The surface this antibody covers is a stretch of loops flanked by strands and a few helical residues, with charged and polar side chains mixed among nonpolar ones. It belongs to a bacterial SprT-like domain-containing protein, and the sequence shown may be just one domain of it. The binder is an Fv, a pair of heavy-chain and light-chain variable domains. All structures and outcomes here are computed predictions, with no experimental check.

Target: MRDNKWLENLFDEMWEKYFFDVRRANQIEVKFSRKARTRLGSIRMTRDKKKSIILLNGLFRDSLIPTQVVEGVLAHEIVHYAHGFCSPLKRQHRHPHKGGVVKNEMVSRGLEHQYRIEKAWTKDNFVKEVSL

Starting design: VH: EVQLVESGGGLVQPGRSLRLSCAASGFTISSDYMNWVRQAPGKGLEWVSGIFPGSGRTSYADSVQGRFTISRDNGKNSLYLQMNSLRAEDTALYFCAKDSDDFFTIILEVVWGQGTMVTVSS VL: QSELTQPRSVSGSPGQSVTISCTGSSSYNLSRWDIHWYQQHPGKAPKLLISGDDKRPSGVPDRFSGSKSGNTASLTISGLQAEDEADYYCQSFDYKLGKWVFGTGTDVTVL

Modelled complex:
Amino acid sequence: MRDNKWLENLFDEMWEKYFFDVRRANQIEVKFSRKARTRLGSIRMTRDKKKSIILLNGLFRDSLIPTQVVEGVLAHEIVHYAHGFCSPLKRQHRHPHKGGVVKNEMVSRGLEHQYRIEKAWTKDNFVKEVSL
Amino acid sequence: EVQLVESGGGLVQPGRSLRLSCAASGFTISSDYMNWVRQAPGKGLEWVSGIFPGSGRTSYADSVQGRFTISRDNGKNSLYLQMNSLRAEDTALYFCAKDSDDFFTIILEVVWGQGTMVTVSS
Amino acid sequence: QSELTQPRSVSGSPGQSVTISCTGSSSYNLSRWDIHWYQQHPGKAPKLLISGDDKRPSGVPDRFSGSKSGNTASLTISGLQAEDEADYYCQSFDYKLGKWVFGTGTDVTVL
Repeated sequence: MRDNKWLENLFDEMWEKYFFDVRRANQIEVKFSRKARTRLGSIRMTRDKKKSIILLNGLFRDSLIPTQVVEGVLAHEIVHYAHGFCSPLKRQHRHPHKGGVVKNEMVSRGLEHQYRIEKAWTKDNFVKEVSL
Repeated sequence: EVQLVESGGGLVQPGRSLRLSCAASGFTISSDYMNWVRQAPGKGLEWVSGIFPGSGRTSYADSVQGRFTISRDNGKNSLYLQMNSLRAEDTALYFCAKDSDDFFTIILEVVWGQGTMVTVSS
Repeated sequence: QSELTQPRSVSGSPGQSVTISCTGSSSYNLSRWDIHWYQQHPGKAPKLLISGDDKRPSGVPDRFSGSKSGNTASLTISGLQAEDEADYYCQSFDYKLGKWVFGTGTDVTVL
């Protein structure tokens, strides 16, 4: 099973490779949640703005789920951070899930493969809450 | 205090319809995964139907698919089960249950109502 | 066939330990899913005893414990007491289908 250290290493590798231009404006904590039923990932910022917390669904501890699926979910949350959602960075979009802004950001950064794999896996394996 | 109260059970003839209600208090019904669960006399628990938070996507057990409809009225903070084409095997105590799915909580919280009895008999 | 199988009954004397198993079907692998446990006394609504395989909600006595290994989850009742005589259900959530799934149920008898 994957642990939080595995996820932290993946997060750092993905940031270096795909998000090297994005300033880490606060402390970012990354860890697995419990096996939640309606979401694959979430980001939250503390009230004092000193920390942002990225949680990935505990389902992803299962190493039989392809790493690229986990990369897709994780990249989605990093894009929110970069767009100023739940981060100290300047807010770029009024609605973080409208108009394909997350997809467009991921594609422009070379993450289209992970985006497509994650969407296909989700369609076949997880019934999730629609945002908004 | 979170509370669920079922109503609308009763005696009904096969082929007829019945609507169950579940009044919620202490939380907003659209925030949680809401469920109907039934238990025939002397039998185990059988999940019947669920409705997701937010969007309200629904799901049903195979035994009731096409005959039962789960819904909610956010204005009345209430969950419903419309049961059509009732059969003797639908005879059961029907429970409403909420399932809180917060990403940041450690322990799942589930709250049950006390149930409403449905008897399908000639 | 139920996706989660439990023994029909288990018995023990006061003060002893009993263990109730919950086993996934060939198509329902428990290593991937959280298992929750409920106690149900006659005429009452089920009560949550164990959440997320091994987490005990507030107010549940510590003689109740849960574990999971491979395709089998277990509820253990140590220090068995008369009030523990009840039906016990394991329950999971099918993330692919968006559905609750109940085990077949176990009747615990205190001798």

Residues are numbered sequentially along each chain, not by an antibody scheme. Each design is made from the best so far, the incumbent, and compared with it. The first incumbent is the starting design, which cannot be placed on the target with confidence.

The first design makes the light-chain change F93R, in CDR-L3, and is predicted to bind more weakly than the start. An aromatic ring gives way to a flexible, positively charged side chain. Neither version has a reliable pose, so contacts cannot explain the loss, and the change is dropped.

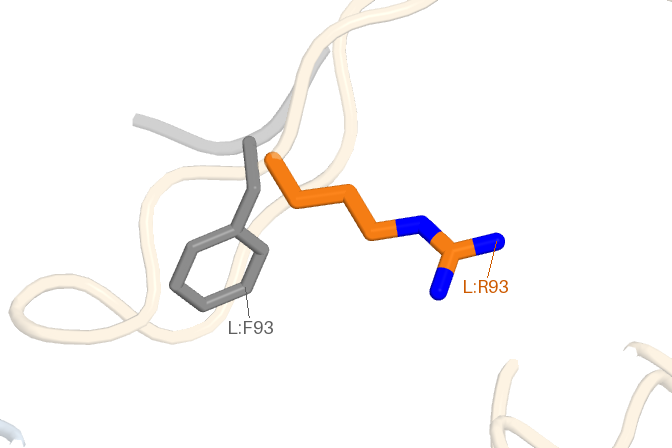
Light-chain F93R, with the old binder laid onto the new pose, shows the old side chain in gray and the new in orange, while target residues, blue in close-ups, are too distant to be drawn. Dashes in these pictures mark polar contacts in a single prediction; the description keeps to bonds found in a majority of the models.

Light-chain K96R, in the same loop, leaves predicted binding about where it was. The arginine keeps the positive charge and is modelled against target Asp124 and Asn125, but the starting lysine has no dependable contacts for comparison. Lysine stays.

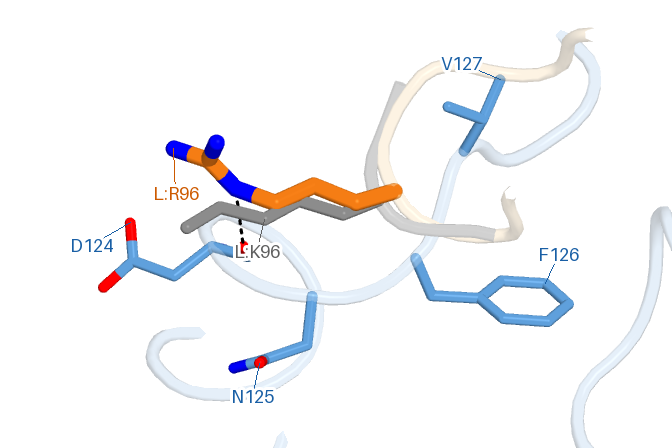
Light-chain K96R is shown with target Asp124, Asn125, Phe126 and Val127.

With light-chain Y95L, also in CDR-L3, the antibody is expected to bind about as well as before. Leucine removes both the ring and the hydroxyl, but with both poses uncertain, this says little about what the position needs. The start remains the incumbent.

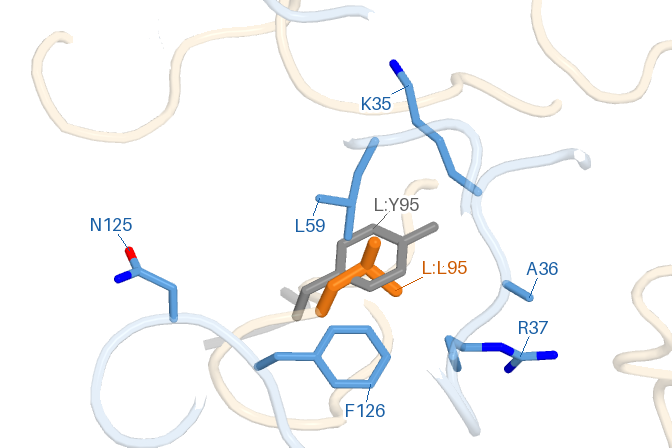
Light-chain Y95L appears among target Lys35, Ala36, Arg37, Leu59 and Phe126.

In CDR-H3, heavy-chain D102Y gives a design predicted to bind more weakly. A small acidic side chain becomes a large neutral one. Losing negative charge near a basic part of the target could matter, though neither pose is firm enough to show it. Aspartate is kept.

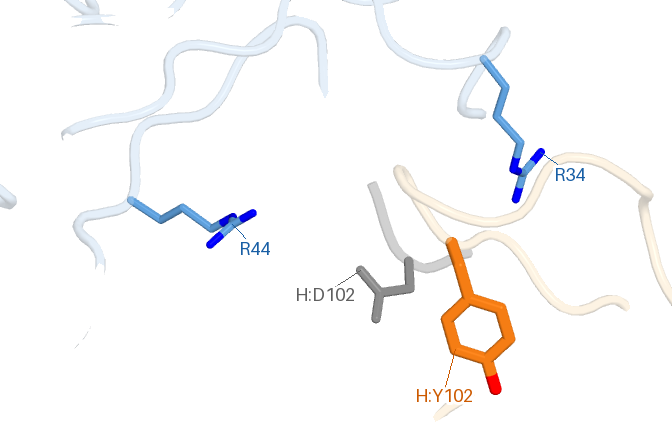
Heavy-chain D102Y is drawn with target Arg34 and Arg44.

Light-chain Y95F makes no appreciable difference to predicted binding. The phenylalanine lies against target Lys35, Ala36, Arg37, Leu59 and Phe126, and its backbone hydrogen-bonds to that of target Val127. A ring can apparently fit here, but removing the hydroxyl brings no advantage over the uncertainly placed start, so tyrosine remains.

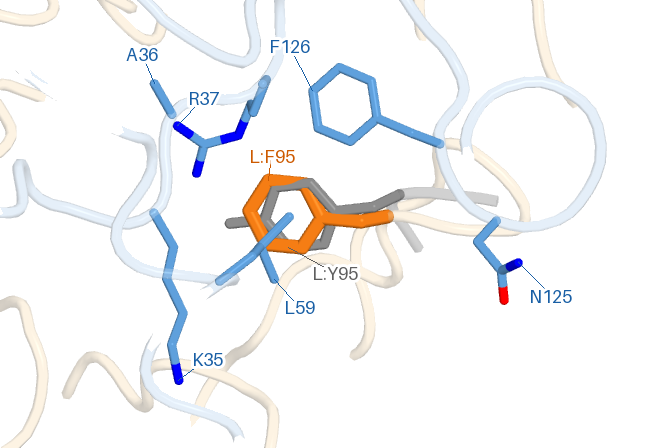
Light-chain Y95F is shown with target Lys35, Ala36, Arg37, Leu59 and Phe126.

The design carrying heavy-chain F103M, in CDR-H3, is predicted to bind far more tightly. Where the phenylalanine version had no settled position, methionine nestles among target Ser33, Ala36, Arg39, Gly41, Ser42, Leu55, Leu56 and Asn57. Both side chains are hydrophobic, so shape is the likely difference: a slender, flexible chain can follow a recess that a rigid ring may not fit. This design becomes the incumbent.

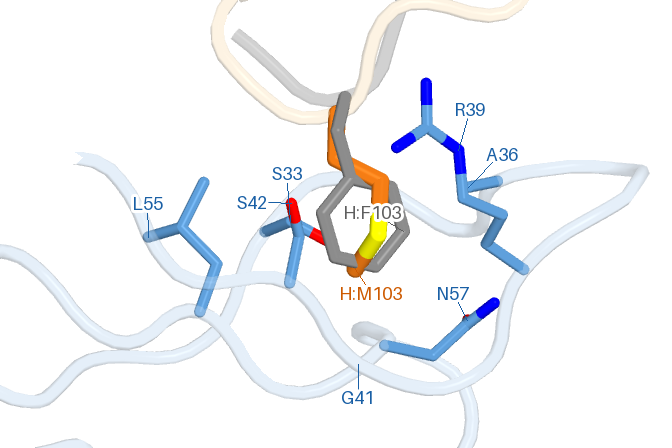
Heavy-chain F103M appears with target Ser33, Ala36, Arg39, Gly41, Ser42, Leu55 and Asn57.

Next door, heavy-chain D102E weakens predicted binding. The aspartate forms a salt bridge with target Arg44 and, through its backbone, a hydrogen bond to target Arg34. Glutamate keeps the backbone bond but loses the bridge, which suggests that reach matters as well as charge. Aspartate, now preferred over both glutamate and tyrosine, stays.

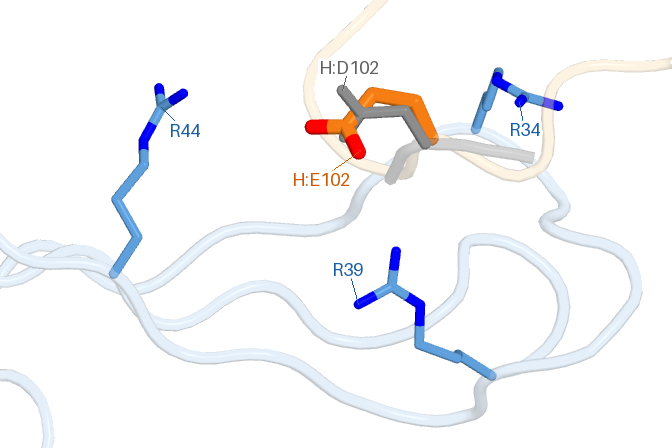
Heavy-chain D102E is drawn with target Arg34, Arg39 and Arg44.

With heavy-chain D99I, also in CDR-H3, the antibody is predicted to bind far more weakly. The aspartate rests against target Arg37 and pairs with its charge, whereas the isoleucine design can no longer be placed reliably. A hydrocarbon cannot replace a salt bridge, and this one probably helps anchor the complex. The change is discarded.

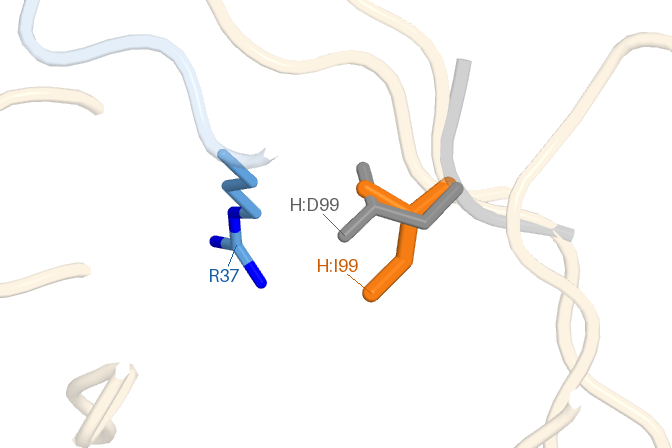
Heavy-chain D99I is shown beside target Arg37, with the variant laid onto the earlier design's pose.

Light-chain F93Y yields a design predicted to bind more tightly. Both rings lie against target Arg37, and tyrosine adds a hydroxyl suited to polar surroundings. Elsewhere, heavy-chain Thr105 gains a hydrogen bond to target Arg34 while heavy-chain Asp101 loses one to target Thr38, so no single contact clearly accounts for the gain. The nearness of target Arg37 also suggests that the arginine tried here earlier met charge repulsion. Tyrosine is carried forward.

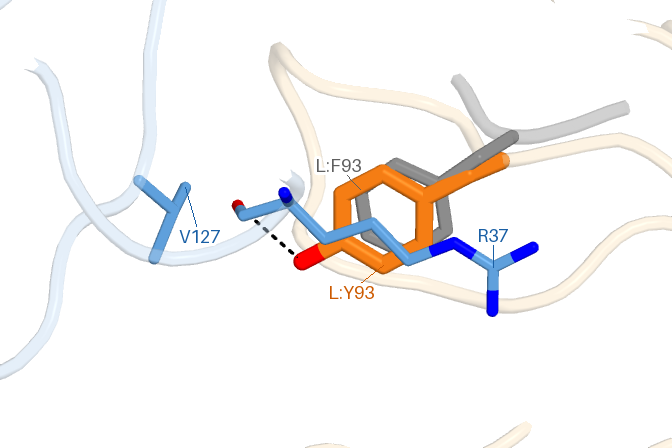
Light-chain F93Y appears with target Arg37 and Val127.

Heavy-chain T105S in CDR-H3 and light-chain W33Y in CDR-L1 come together, and the result is predicted to bind more tightly. Serine keeps threonine's backbone hydrogen bond to target Arg34 but not its side-chain bond. The tryptophan leaned on target Leu59, while the tyrosine only grazes target Lys35.

Around them, heavy-chain Asp101 regains its bond to target Thr38, and heavy-chain Phe104 reaches target Ser42 and Ile43. Light-chain Arg32 gives up a backbone hydrogen bond to target Lys35 and a salt bridge with target Asp62. The smaller side chains may let CDR-H3 seat better, but neither change can be credited alone. Both join the incumbent.

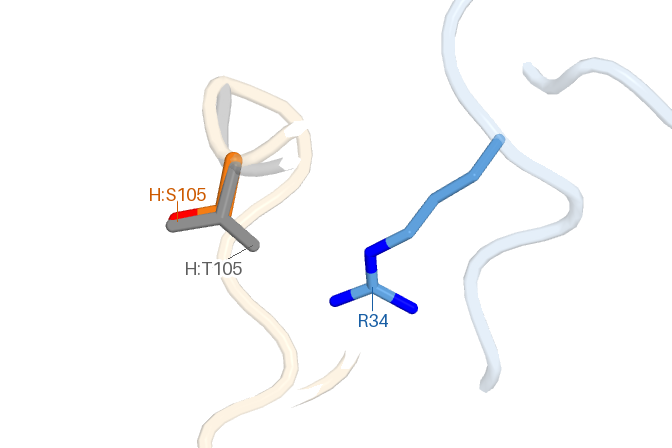
Heavy-chain T105S is drawn with target Arg34.

Predicted binding is weaker after heavy-chain F104L. In CDR-H3, the phenylalanine spreads across the target's strand residues Ser42, Ile43, Arg44, Ile53 and Leu55, of which leucine reaches only Arg44 and Leu55. The salt bridge from heavy-chain Asp102 to target Arg44 also disappears, as does a hydrogen bond from light-chain Gln91 to target Arg37. The broad ring seems to cover this patch and steady other contacts, and it is retained.

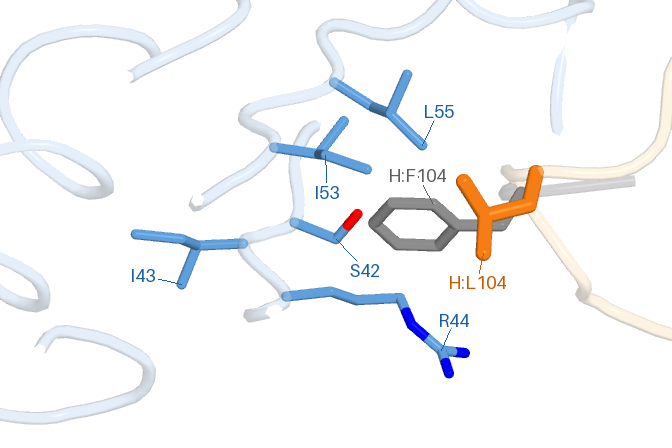
Heavy-chain F104L is shown with target Ser42, Ile43, Arg44, Ile53 and Leu55.

The design with light-chain D34R, in CDR-L1, is predicted to bind far more weakly. Aspartate sits against target Lys35 and hydrogen-bonds to its backbone, but with arginine there is no trustworthy pose. A long positive side chain beside a lysine plausibly brings both crowding and repulsion. The incumbent stands.

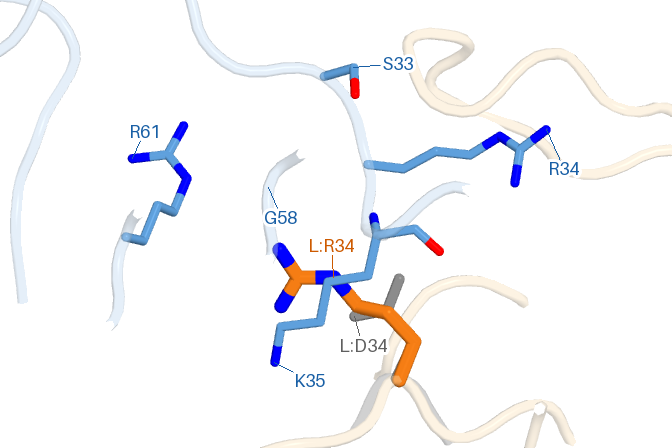
Light-chain D34R, with the variant laid onto the earlier design's pose, appears with target Ser33, Arg34, Lys35, Gly58 and Arg61.

Light-chain H36Y, in the same loop, tightens predicted binding. Histidine hydrogen-bonds to target Arg37 and tyrosine merely brushes it, so the local contacts do not explain the result. The benefit may be indirect, since heavy-chain Ser55 now meets target Leu132 and heavy-chain Leu108 meets target Arg34. This design takes over as the incumbent.

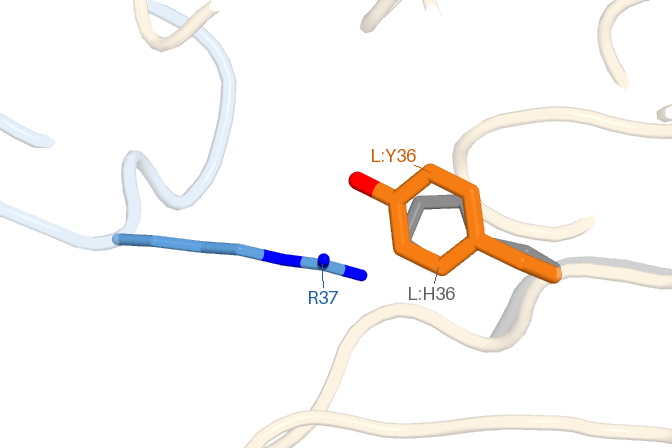
Light-chain H36Y is drawn with target Arg37.

With light-chain R32Q, also in CDR-L1, predicted binding is essentially unchanged. Arginine by now only skims target Lys35 and Leu59, and glutamine is similarly light on those residues and target Asp62. Heavy-chain Ser55 loses touch with target Leu132 at no evident cost. The change is not kept.

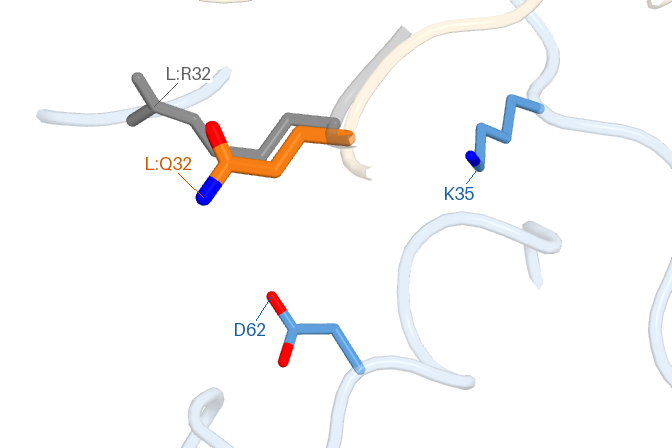
Light-chain R32Q is shown with target Lys35 and Asp62.

Combining light-chain R32Q with light-chain K96Q gives a design predicted to bind far more weakly. Light-chain Gln32 makes only glancing contact with target Lys35. Light-chain Lys96 rested on target Asp124 and Asn125, but its replacement just brushes target Phe126 and Val127. The pose shifts, separating heavy-chain Ser55 from target Leu132 and heavy-chain Phe104 from target Ile43.

Because R32Q alone was neutral, suspicion falls on K96Q, either by itself or in this pairing. A preference for positive charge near target Asp124 would also fit the earlier tolerance of arginine. Neither change is adopted.

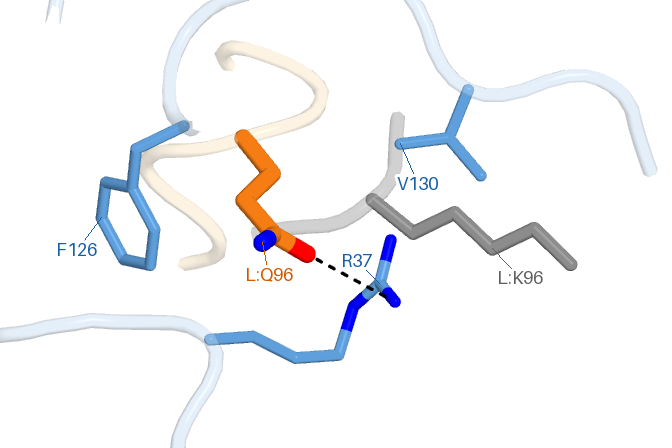
Light-chain K96Q appears with target Arg37, Phe126 and Val130, with the old binder laid onto the new pose.

The best design overall carries heavy-chain F103M and T105S with light-chain W33Y, H36Y and F93Y. It is predicted to bind far more tightly than the start, and its interface is modelled with confidence.

Final design: VH: EVQLVESGGGLVQPGRSLRLSCAASGFTISSDYMNWVRQAPGKGLEWVSGIFPGSGRTSYADSVQGRFTISRDNGKNSLYLQMNSLRAEDTALYFCAKDSDDMFSIILEVVWGQGTMVTVSS VL: QSELTQPRSVSGSPGQSVTISCTGSSSYNLSRYDIYWYQQHPGKAPKLLISGDDKRPSGVPDRFSGSKSGNTASLTISGLQAEDEADYYCQSYDYKLGKWVFGTGTDVTVL

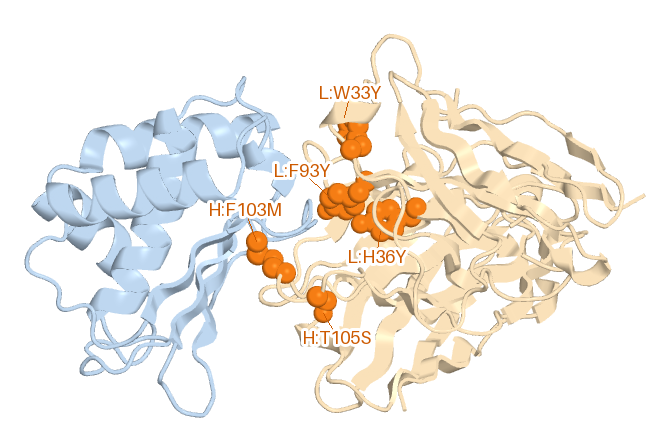
The whole final complex shows the target in pale blue and the binder in pale orange, with side chains that differ from the start as orange spheres.

Against this target, the predictions favor a binder that meets the basic residues with short acidic side chains. Heavy-chain Asp99 pairs with target Arg37, heavy-chain Asp101 with target Arg34, heavy-chain Asp102 with target Arg44, and light-chain Asp34 with target Lys35. Beside these, CDR-H3 does best with two different hydrophobic shapes: flexible methionine at heavy-chain position 103 and a broad phenylalanine ring at 104.

On the light chain, the predictions favor Tyr93, which in the final model lies against target Arg37 and hydrogen-bonds to its backbone, and probably a positive side chain at position 96. Light-chain Tyr95 is well embedded too, although its replacements were neutral in the uncertain starting design. Light-chain Tyr36 seems to help indirectly, while light-chain Tyr33 and heavy-chain Ser105 are supported only as a pair. The changes to avoid, by these predictions, are those that remove or lengthen the contacting aspartates, shrink the ring over the target's strands, or put positive charge directly against target Lys35 or Arg37.